Q: The target is ferredoxin from Cylindrospermum: MGNIKFVKENKEIVAADGANLRLKAIENGIDIYTFLSKMTNCGGYGQCATCVVEIVEGLENLSPRTDVENKKFKKKPENYRLACQTLVNGPVSVVTKP

The starting antibody Fv, numbered sequentially along each chain, is: VH: QVQLQQSGADLVRPGASVKLSCTASGFTITSKFMHWVKQRPEQGLEWIGRIFPGSGKTKYAPKFQDKATLTADTSSNTAYLQLSSLTSEDTAVYYCGRIGVKASWGQGTTLTVSS VL: DIVMTQSQKLMSTSVGDRVSITCKASQIVEYRVAWYQQKPGQSPKPLIYLANNRRTGVPDRFTGSGSGTDFTLTINNVQSDDLADYFCLQTKSEPYTFGAGTKLELK

Predicted starting complex, target first:
């Protein structure tokens, strides 16, 4: 059990271990897509890479980056994740649309 | 409780090198960005750079690119700042720490470079 | 590099007053500004992160505001314990850069 804090939205959500970050954001009305990325998002399979978030605390509580994420974020800091590829296993603080 | 214990004050000669340490307790540095900051009384605070110990990747401010080397040892939970070719301009207090939500800074290490 | 300008170097005030310390960025930093307090002989103490989020344990009389380029740290009901230097820090773009600081002293 851990809390997902969406810092911009000032909203904290309780999640069971293994919760998908994208799904928890959507279920709770957290807008993780820009207007343009909403027109092109892939429904959570990672192919379009549009659900970008920045993890500002609790990175160790997340599932490891996937191969898709490692390729996407080659030139980005280690705390950039795709929400659709991220499972939450403890407390985390997230910045949407970084 | 979170602590960052920095190495003690050091007095060194110009031209030498020094390696400052920063050991964390109460958290594991592996998945945290560890930052280093220089402070001189009249020039304020300057960001030196940061390291992500889990990957070893670093980023430096341009003015420190040829002066500073950041390393980390995850097994000892310790971050290091090495300063080379020391001059009087390197006399300062050096802080290590985390920035952001769980920001925490060490007590600082006073480095004196004496001609 | 992004320059963070704190135009007031020294501010004198009285206990109970409201003080506003400003910080202006040379480029848009959105909300990525932090505020630090430093007392003589001590390391900087974090107060505010991401423009307006108070760090746990920081009294609610400290409030951060602003976005884009203009940022303010407001101290309501100033206490004698608030005598310190105050620095802003931008974390939008590396190298991270600090303001030169504003010293708050009590009359």
């Amino acid at each position: 059990m851990g809390n997902i804090k969406f810092v911009k939205e000032n909203k904290e959500i309780v999640a069971a271990d293994g919760a998908n970050l994208r799904l928890k954001a959507i279920e709770n009305g957290i807008d993780i897509y820009t207007f343009l990325s909403k027109m092109t998002n892939c429904g959570g399979y990672g192919q379009c890479a549009t659900c970008v978030v920045e993890i500002v605390e609790g990175l160790e509580n997340l599932s490891p980056r996937t191969d898709v994420e490692n390729k996407k974020f080659k030139k980005k800091p280690e705390n950039y994740r795709l929400a659709c590829q991220t499972l939450v296993n403890g407390p985390v603080s997230v910045v949407t649309k970084p | 409780q979170v602590q960052l214990q920095q190495s003690g004050a050091d007095l060194v000669r110009p031209g030498a090198s020094v390696k400052l340490s920063c050991t964390a307790s109460g958290f594991t540095i592996t998945s945290k960005f560890m930052h280093w900051v220089k402070q001189r009384p009249e020039q304020g605070l300057e960001w030196i750079g940061r390291i992500f110990p889990g990957s070893g990747k670093t980023k430096y401010a341009p003015k420190f690119q040829d002066k500073a080397t950041l390393t980390a040892d995850t097994s000892s939970n310790t971050a290091y700042l090495q300063l080379s070719s020391l001059t009087s301009e390197d006399t300062a207090v050096y802080y290590c720490g985390r920035i952001g939500v769980k920001a925490s800074w060490g007590q600082g290490t006073t480095l004196t470079v004496s001609s | 590099d992004i320059v963070m300008t704190q135009s007031q170097k020294l501010m004198s005030t009285s206990v109970g007053d409201r003080v506003s310390i400003t910080c202006k960025a040379s480029q848009i930093v959105e909300y990525r500004v932090a505020w630090y307090q430093q007392k003589p002989g001590q390391s900087p103490k974090p107060l505010i992160y991401l423009a307006n989020n108070r760090r746990t344990g920081v009294p609610d009389r400290f409030t951060g505001s602003g976005s884009g380029t203009d940022f303010t740290l407001t101290i309501n009901n100033v206490q004698s314990d608030d005598l310190a230097d105050y620095f802003c820090l931008q974390t939008k773009s590396e190298p991270y850069t600090f303001g030169a600081g504003t010293k708050l002293e009590l009359k």

A: All structures and outcomes here are computational predictions, judged at the binding interface rather than measured.

Q: Describe how a candidate with leucine in place of heavy-chain Phe52 and tyrosine in place of light-chain Arg32 binds compared with the starting design.

A: It is predicted to bind far more weakly, so the start remains the baseline. Phe52, in CDR-H2, rests against the target's Leu59 and Glu78, while Arg32, in CDR-L1, forms a salt bridge with its Glu54. The pair gives up an aromatic ring and a positive charge, and no reliable bound arrangement emerges. Either change could be responsible.

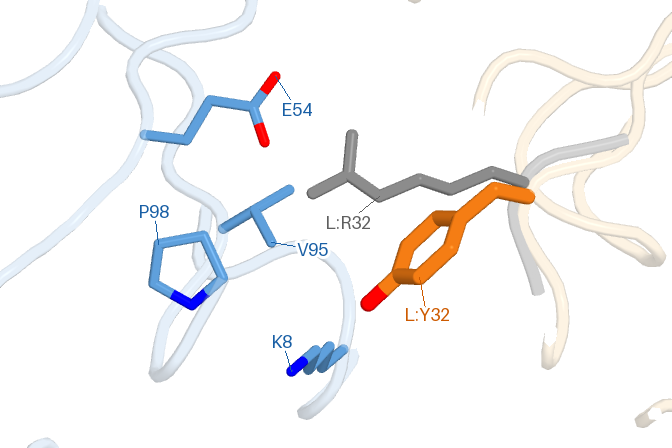
Tyrosine in place of light-chain Arg32, overlaid on the earlier pose near target Lys8, Glu54, Val95 and Pro98, with the old side chain gray, the new one orange and the target's residues blue. The close-ups each come from a single predicted structure, whose polar contacts are dashed; the text counts only contacts that most of the models share.

Q: Characterise the binding outcome of arginine in place of heavy-chain Ser31.

A: Severely impaired binding is predicted. This CDR-H1 serine lies against the target's Glu60. Arginine might seem a natural partner for glutamate, but the complex can no longer be placed with confidence. Heavy-chain Lys32 already pairs with Glu60, and another long, positive side chain may not fit.

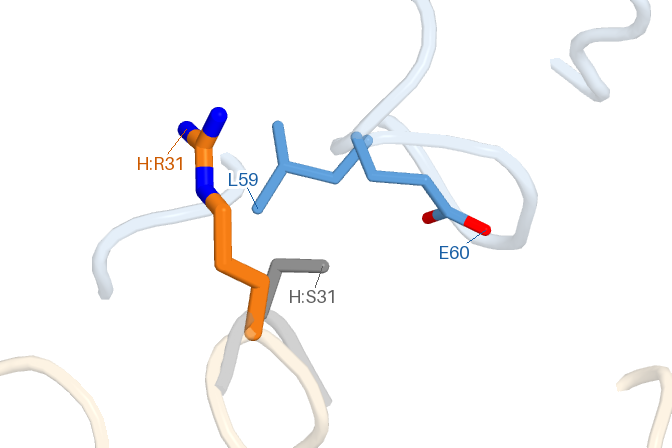
Arginine in place of heavy-chain Ser31, with target Leu59 and Glu60.

Q: Is glutamine in place of light-chain Arg32 likely to strengthen binding?

A: No, it is expected to weaken it greatly, and the docking becomes uncertain. Glutamine can make hydrogen bonds but is shorter and neutral, so it cannot reproduce the salt bridge to the target's Glu54. That suggests polarity alone is insufficient here.

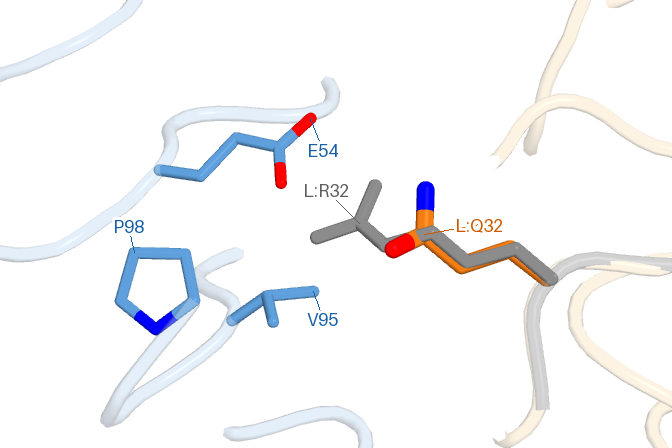
Glutamine in place of light-chain Arg32, overlaid on the earlier pose near target Glu54, Val95 and Pro98.

Q: Do tyrosine in place of heavy-chain Phe33 and methionine in place of light-chain Leu50 make the antibody bind better?

A: No, it binds much worse in the prediction. Phe33, in CDR-H1, covers the target's loop at Pro77, Glu78 and Asn79, and Leu50, in CDR-L2, meets its Val7. Adding a hydroxyl to one and flexibility to the other looks conservative, yet leaves no dependable model of the complex to show which is at fault.

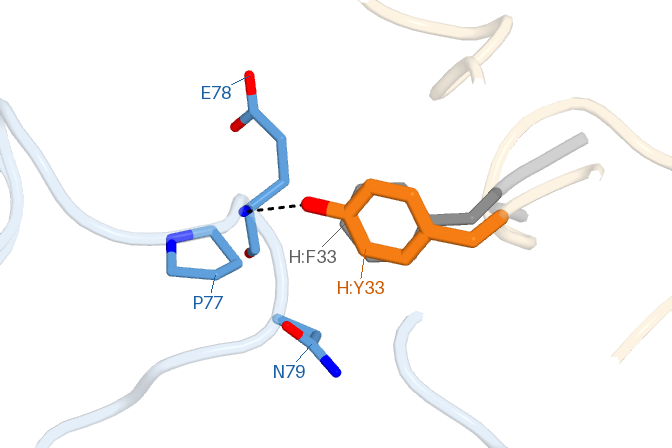
Tyrosine in place of heavy-chain Phe33, with target Pro77, Glu78 and Asn79.

Q: What is the expected affinity change with tyrosine in place of light-chain Leu50?

A: A predicted increase, and this candidate becomes the baseline. Leucine reaches only the target's Val7, whereas tyrosine keeps that contact and extends to Val56. The broad ring probably covers more of this nonpolar patch.

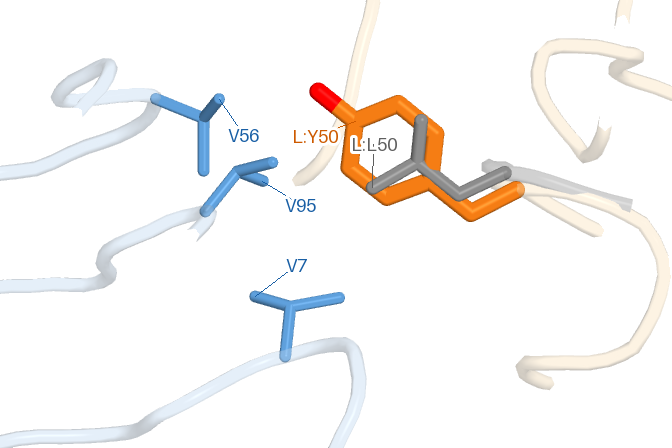
Tyrosine in place of light-chain Leu50, with target Val7, Val56 and Val95.

Q: With glutamate in place of heavy-chain Phe33 and threonine in place of heavy-chain Lys102, would the antibody lose grip?

A: Yes, its modelled grip loosens sharply, with no trustworthy bound position. In the baseline, Phe33 touches the target's Asn79, and Lys102, in CDR-H3, lies along its Glu57. Both replacements make the antibody more negative opposite an acidic surface, a plausible problem, though their effects cannot be separated.

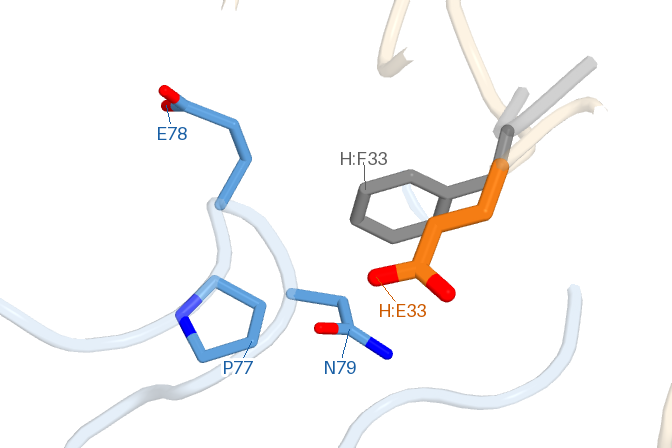
Glutamate in place of heavy-chain Phe33, with target Pro77, Glu78 and Asn79.

Q: How does a candidate with threonine in place of heavy-chain Ser31 bind compared with the baseline?

A: It is predicted to bind about as well, and the baseline stays. Threonine keeps serine's contact with the target's Glu60 and adds a hydrogen bond to it. The extra methyl group seems tolerated, but the new bond brings no clear advantage.

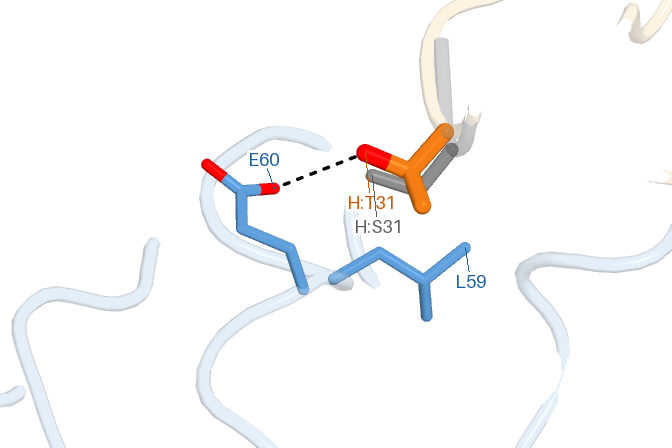
Threonine in place of heavy-chain Ser31, with target Leu59 and Glu60.

Q: Characterise the outcome of glycine in place of heavy-chain Ser31.

A: Greatly impaired binding, by the prediction. Where serine sits against the target's Glu60, glycine only grazes Leu59 and Glu60. Removing the side chain probably costs that close fit, and may also make the loop floppier.

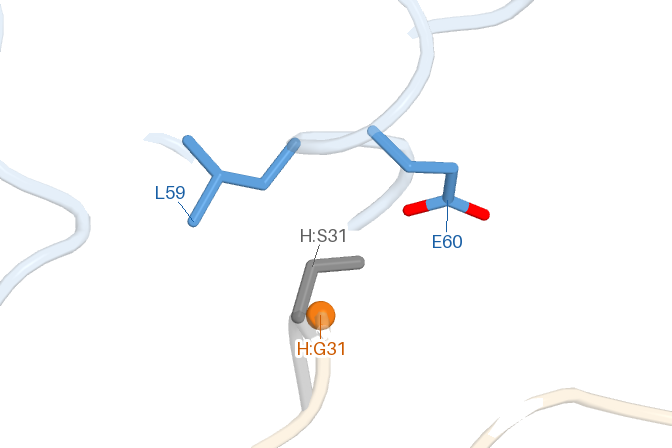
Glycine in place of heavy-chain Ser31, with target Leu59 and Glu60.

Q: Is leucine in place of heavy-chain Val101 likely to strengthen binding?

A: Yes, the prediction favors it, and leucine joins light-chain Tyr50 in the baseline. Valine at this CDR-H3 position contacts the target's Val56 and Glu57, while leucine holds only Glu57. Meanwhile, Tyr50 trades the target's Val56 for Val95. The longer side chain may settle the surrounding surfaces differently, but the contacts do not clearly explain the gain.

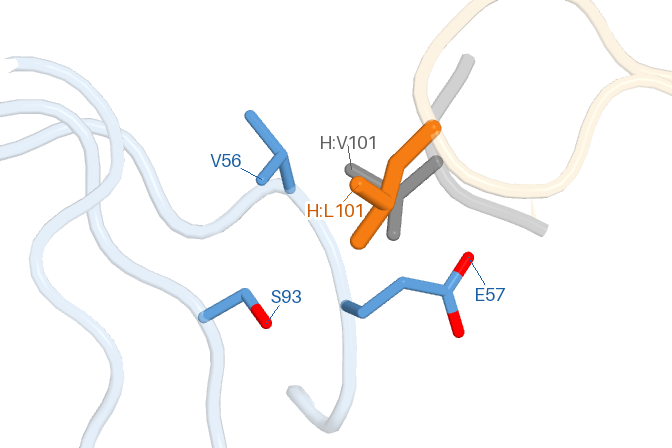
Leucine in place of heavy-chain Val101, with target Val56, Glu57 and Ser93.

Q: Does tyrosine in place of heavy-chain Ser55 make the antibody bind better?

A: No, computed binding is far worse. This CDR-H2 serine both touches the target's Glu78 and hydrogen-bonds to it. Tyrosine keeps the contact but loses the bond, probably because its hydroxyl sits too far from the backbone to take serine's role.

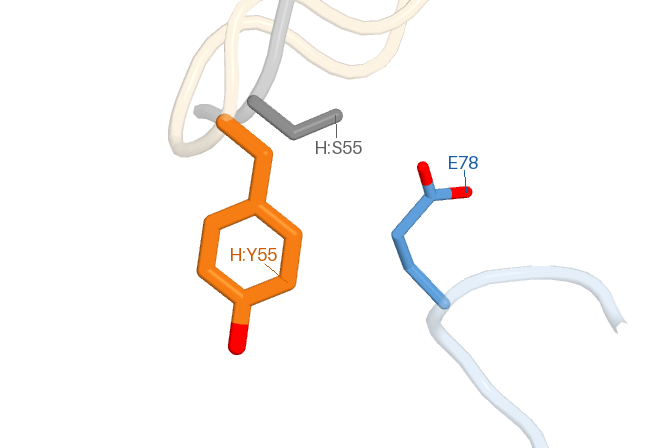
Tyrosine in place of heavy-chain Ser55, with target Glu78.

Q: What affinity change is expected with tyrosine in place of light-chain Arg32, this time alone?

A: A large predicted decrease. The salt bridge to the target's Glu54 disappears, and the ring merely skims Glu54, Val95, Lys97 and Pro98. Heavy-chain Leu101 gains contact with the target's Val56, and light-chain Tyr31 hydrogen-bonds to its Lys8, but these do not compensate. As with glutamine, the missing charge is the likely cause.

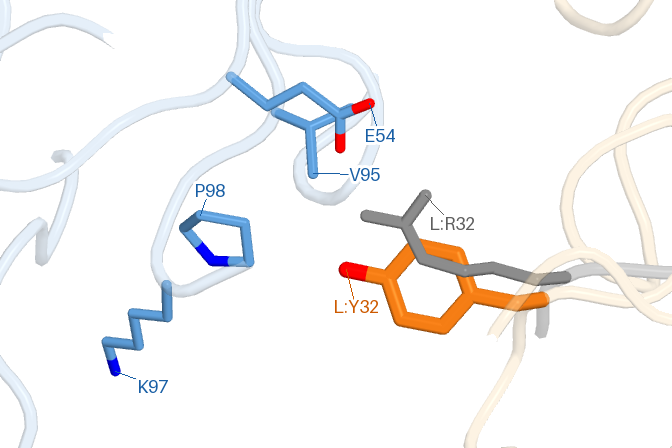
Tyrosine in place of light-chain Arg32, with target Glu54, Val95, Lys97 and Pro98.

Q: With serine in place of heavy-chain Lys32 and tyrosine in place of light-chain Arg32, would the antibody lose grip?

A: Yes, its predicted grip loosens drastically. The lysine's salt bridge to the target's Glu60 goes along with the arginine's to Glu54, and no convincing complex forms. Since the tyrosine is already very damaging alone, this says little about the serine.

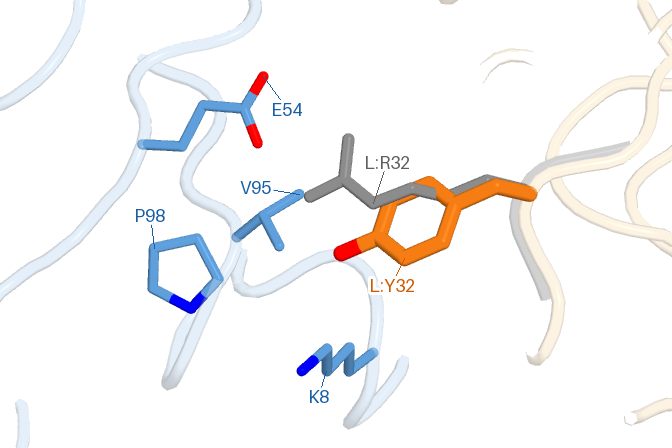
Tyrosine in place of light-chain Arg32, overlaid on the earlier pose near target Lys8, Glu54, Val95 and Pro98.

Q: Describe how a candidate with glycine in place of heavy-chain Leu101 binds compared with the baseline.

A: It is predicted to bind more weakly. Leucine leans on the target's Glu57, but glycine makes no lasting contact. Light-chain Tyr50 regains the target's Val56 and light-chain Asn53 hydrogen-bonds to its Lys5, while heavy-chain Ser31 loses the hydrogen bond to Glu60 that it has in this baseline. Leucine's bulk may help seat the wider interface.

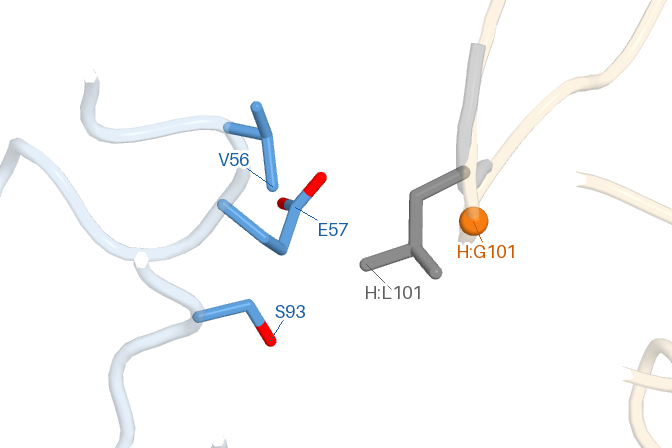
Glycine in place of heavy-chain Leu101, with target Val56, Glu57 and Ser93.

Q: Characterise the outcome of asparagine in place of heavy-chain Ser31 with glycine in place of light-chain Arg32.

A: Heavily impaired binding is predicted, and the antibody's position becomes uncertain. The pair removes the hydroxyl-bearing serine bonded to the target's Glu60 and the arginine paired with its Glu54. Losing the arginine could suffice, judging by the other replacements there, so asparagine's share is unknown.

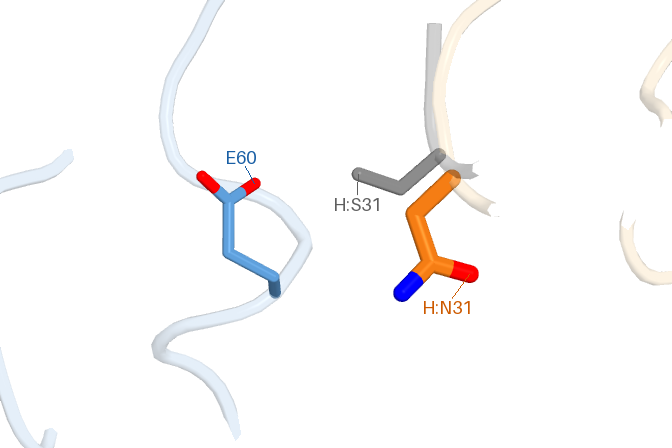
Asparagine in place of heavy-chain Ser31, with target Glu60.

Q: Are asparagine in place of heavy-chain Ser31 and serine in place of heavy-chain Lys32 likely to strengthen binding?

A: No, they are expected to weaken it severely. These neighbors hold the target's Glu60 through a hydrogen bond and a salt bridge, respectively. With both replaced, the model finds no credible docking even though light-chain Arg32 remains. That points to Glu60 as an anchor, without singling out either replacement.

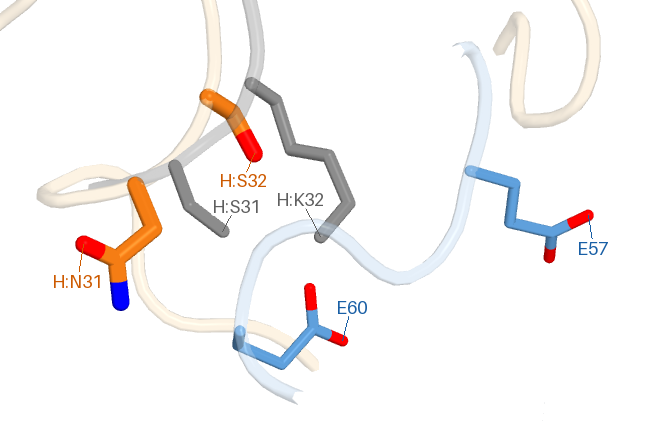
Asparagine in place of heavy-chain Ser31 and serine in place of heavy-chain Lys32, with target Glu57 and Glu60.

Q: Do threonine in place of heavy-chain Ser31 and phenylalanine in place of light-chain Tyr31 make the antibody bind better?

A: Yes, predicted binding goes up, and both enter the baseline. Threonine preserves the hydrogen bond to the target's Glu60 and fits against Leu59 and Glu60. In CDR-L1, Tyr31 has no persistent contact in the preceding baseline, whereas phenylalanine lies against the target's Lys8, perhaps along its hydrocarbon stem. Threonine alone is neutral in an earlier baseline, which hints at a role for phenylalanine, but neither is isolated in this one.

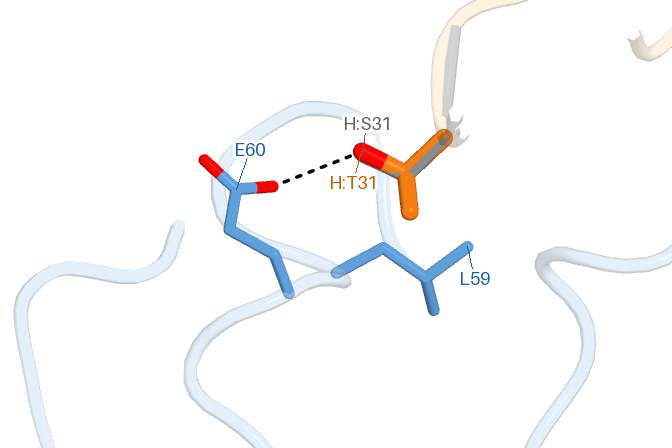
Threonine in place of heavy-chain Ser31, with target Leu59 and Glu60.

Q: What is the expected affinity change with alanine in place of heavy-chain Leu101?

A: A predicted decrease, so leucine stays. It now only brushes the target's Val7, Val56, Glu57 and Ser93, and alanine retains just a faint touch on Glu57, although light-chain Tyr50 recovers Val56. Since leucine also outdoes glycine and valine, it may fill space usefully even without firm contacts.

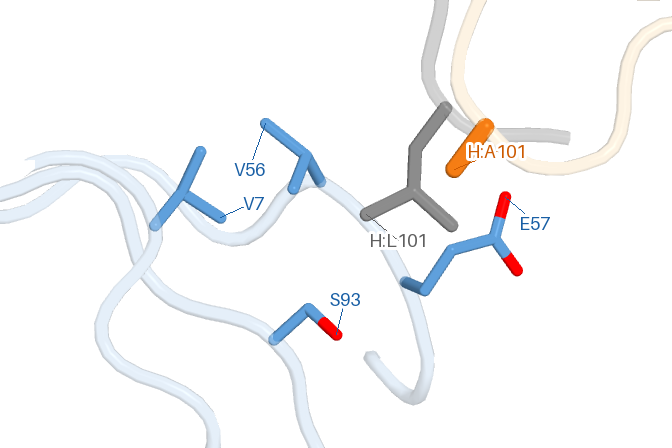
Alanine in place of heavy-chain Leu101, with target Val7, Val56, Glu57 and Ser93.

Q: Which design comes out best overall?

A: The one carrying heavy-chain Thr31 and Leu101 with light-chain Phe31 and Tyr50. It is predicted to bind far better than the start, with moderate confidence in the modelled interface.

Its sequence is: VH: QVQLQQSGADLVRPGASVKLSCTASGFTITTKFMHWVKQRPEQGLEWIGRIFPGSGKTKYAPKFQDKATLTADTSSNTAYLQLSSLTSEDTAVYYCGRIGLKASWGQGTTLTVSS VL: DIVMTQSQKLMSTSVGDRVSITCKASQIVEFRVAWYQQKPGQSPKPLIYYANNRRTGVPDRFTGSGSGTDFTLTINNVQSDDLADYFCLQTKSEPYTFGAGTKLELK

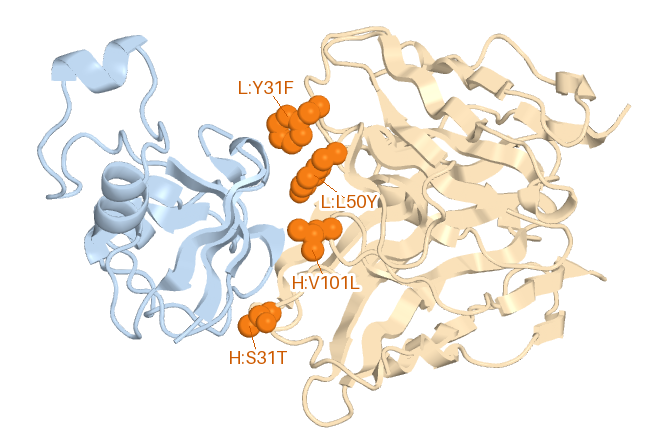
The whole final complex, with the target pale blue, the antibody pale orange and the side chains that differ from the start as orange spheres.

Q: What does this target want from a binder?

A: The predictions favor positive and hydrogen-bonding partners for its glutamates. Light-chain Arg32 at Glu54 has the clearest support. On the heavy chain, they favor a small hydroxyl-bearing residue at position 31 beside Lys32 for Glu60, and Ser55 for Glu78. Heavy-chain Arg98 and Lys102 meet Glu57, and heavy-chain Lys57 meets Glu78, though their individual value is untested.

Around these, the models favor aromatic and nonpolar bulk: light-chain Tyr50 at the target's Val7, heavy-chain Leu101 near Glu57 and, less certainly, light-chain Phe31 at Lys8. Heavy-chain Phe33 and Phe52 cover the target's loops around Pro77 and Leu59, and are replaced only in pairs with other changes, all unfavorable.

The predictions argue against neutralizing light-chain Arg32 and, on the heavy chain, against arginine or glycine at position 31, tyrosine at 55, shrinking Leu101, or replacing both partners of the target's Glu60 at once.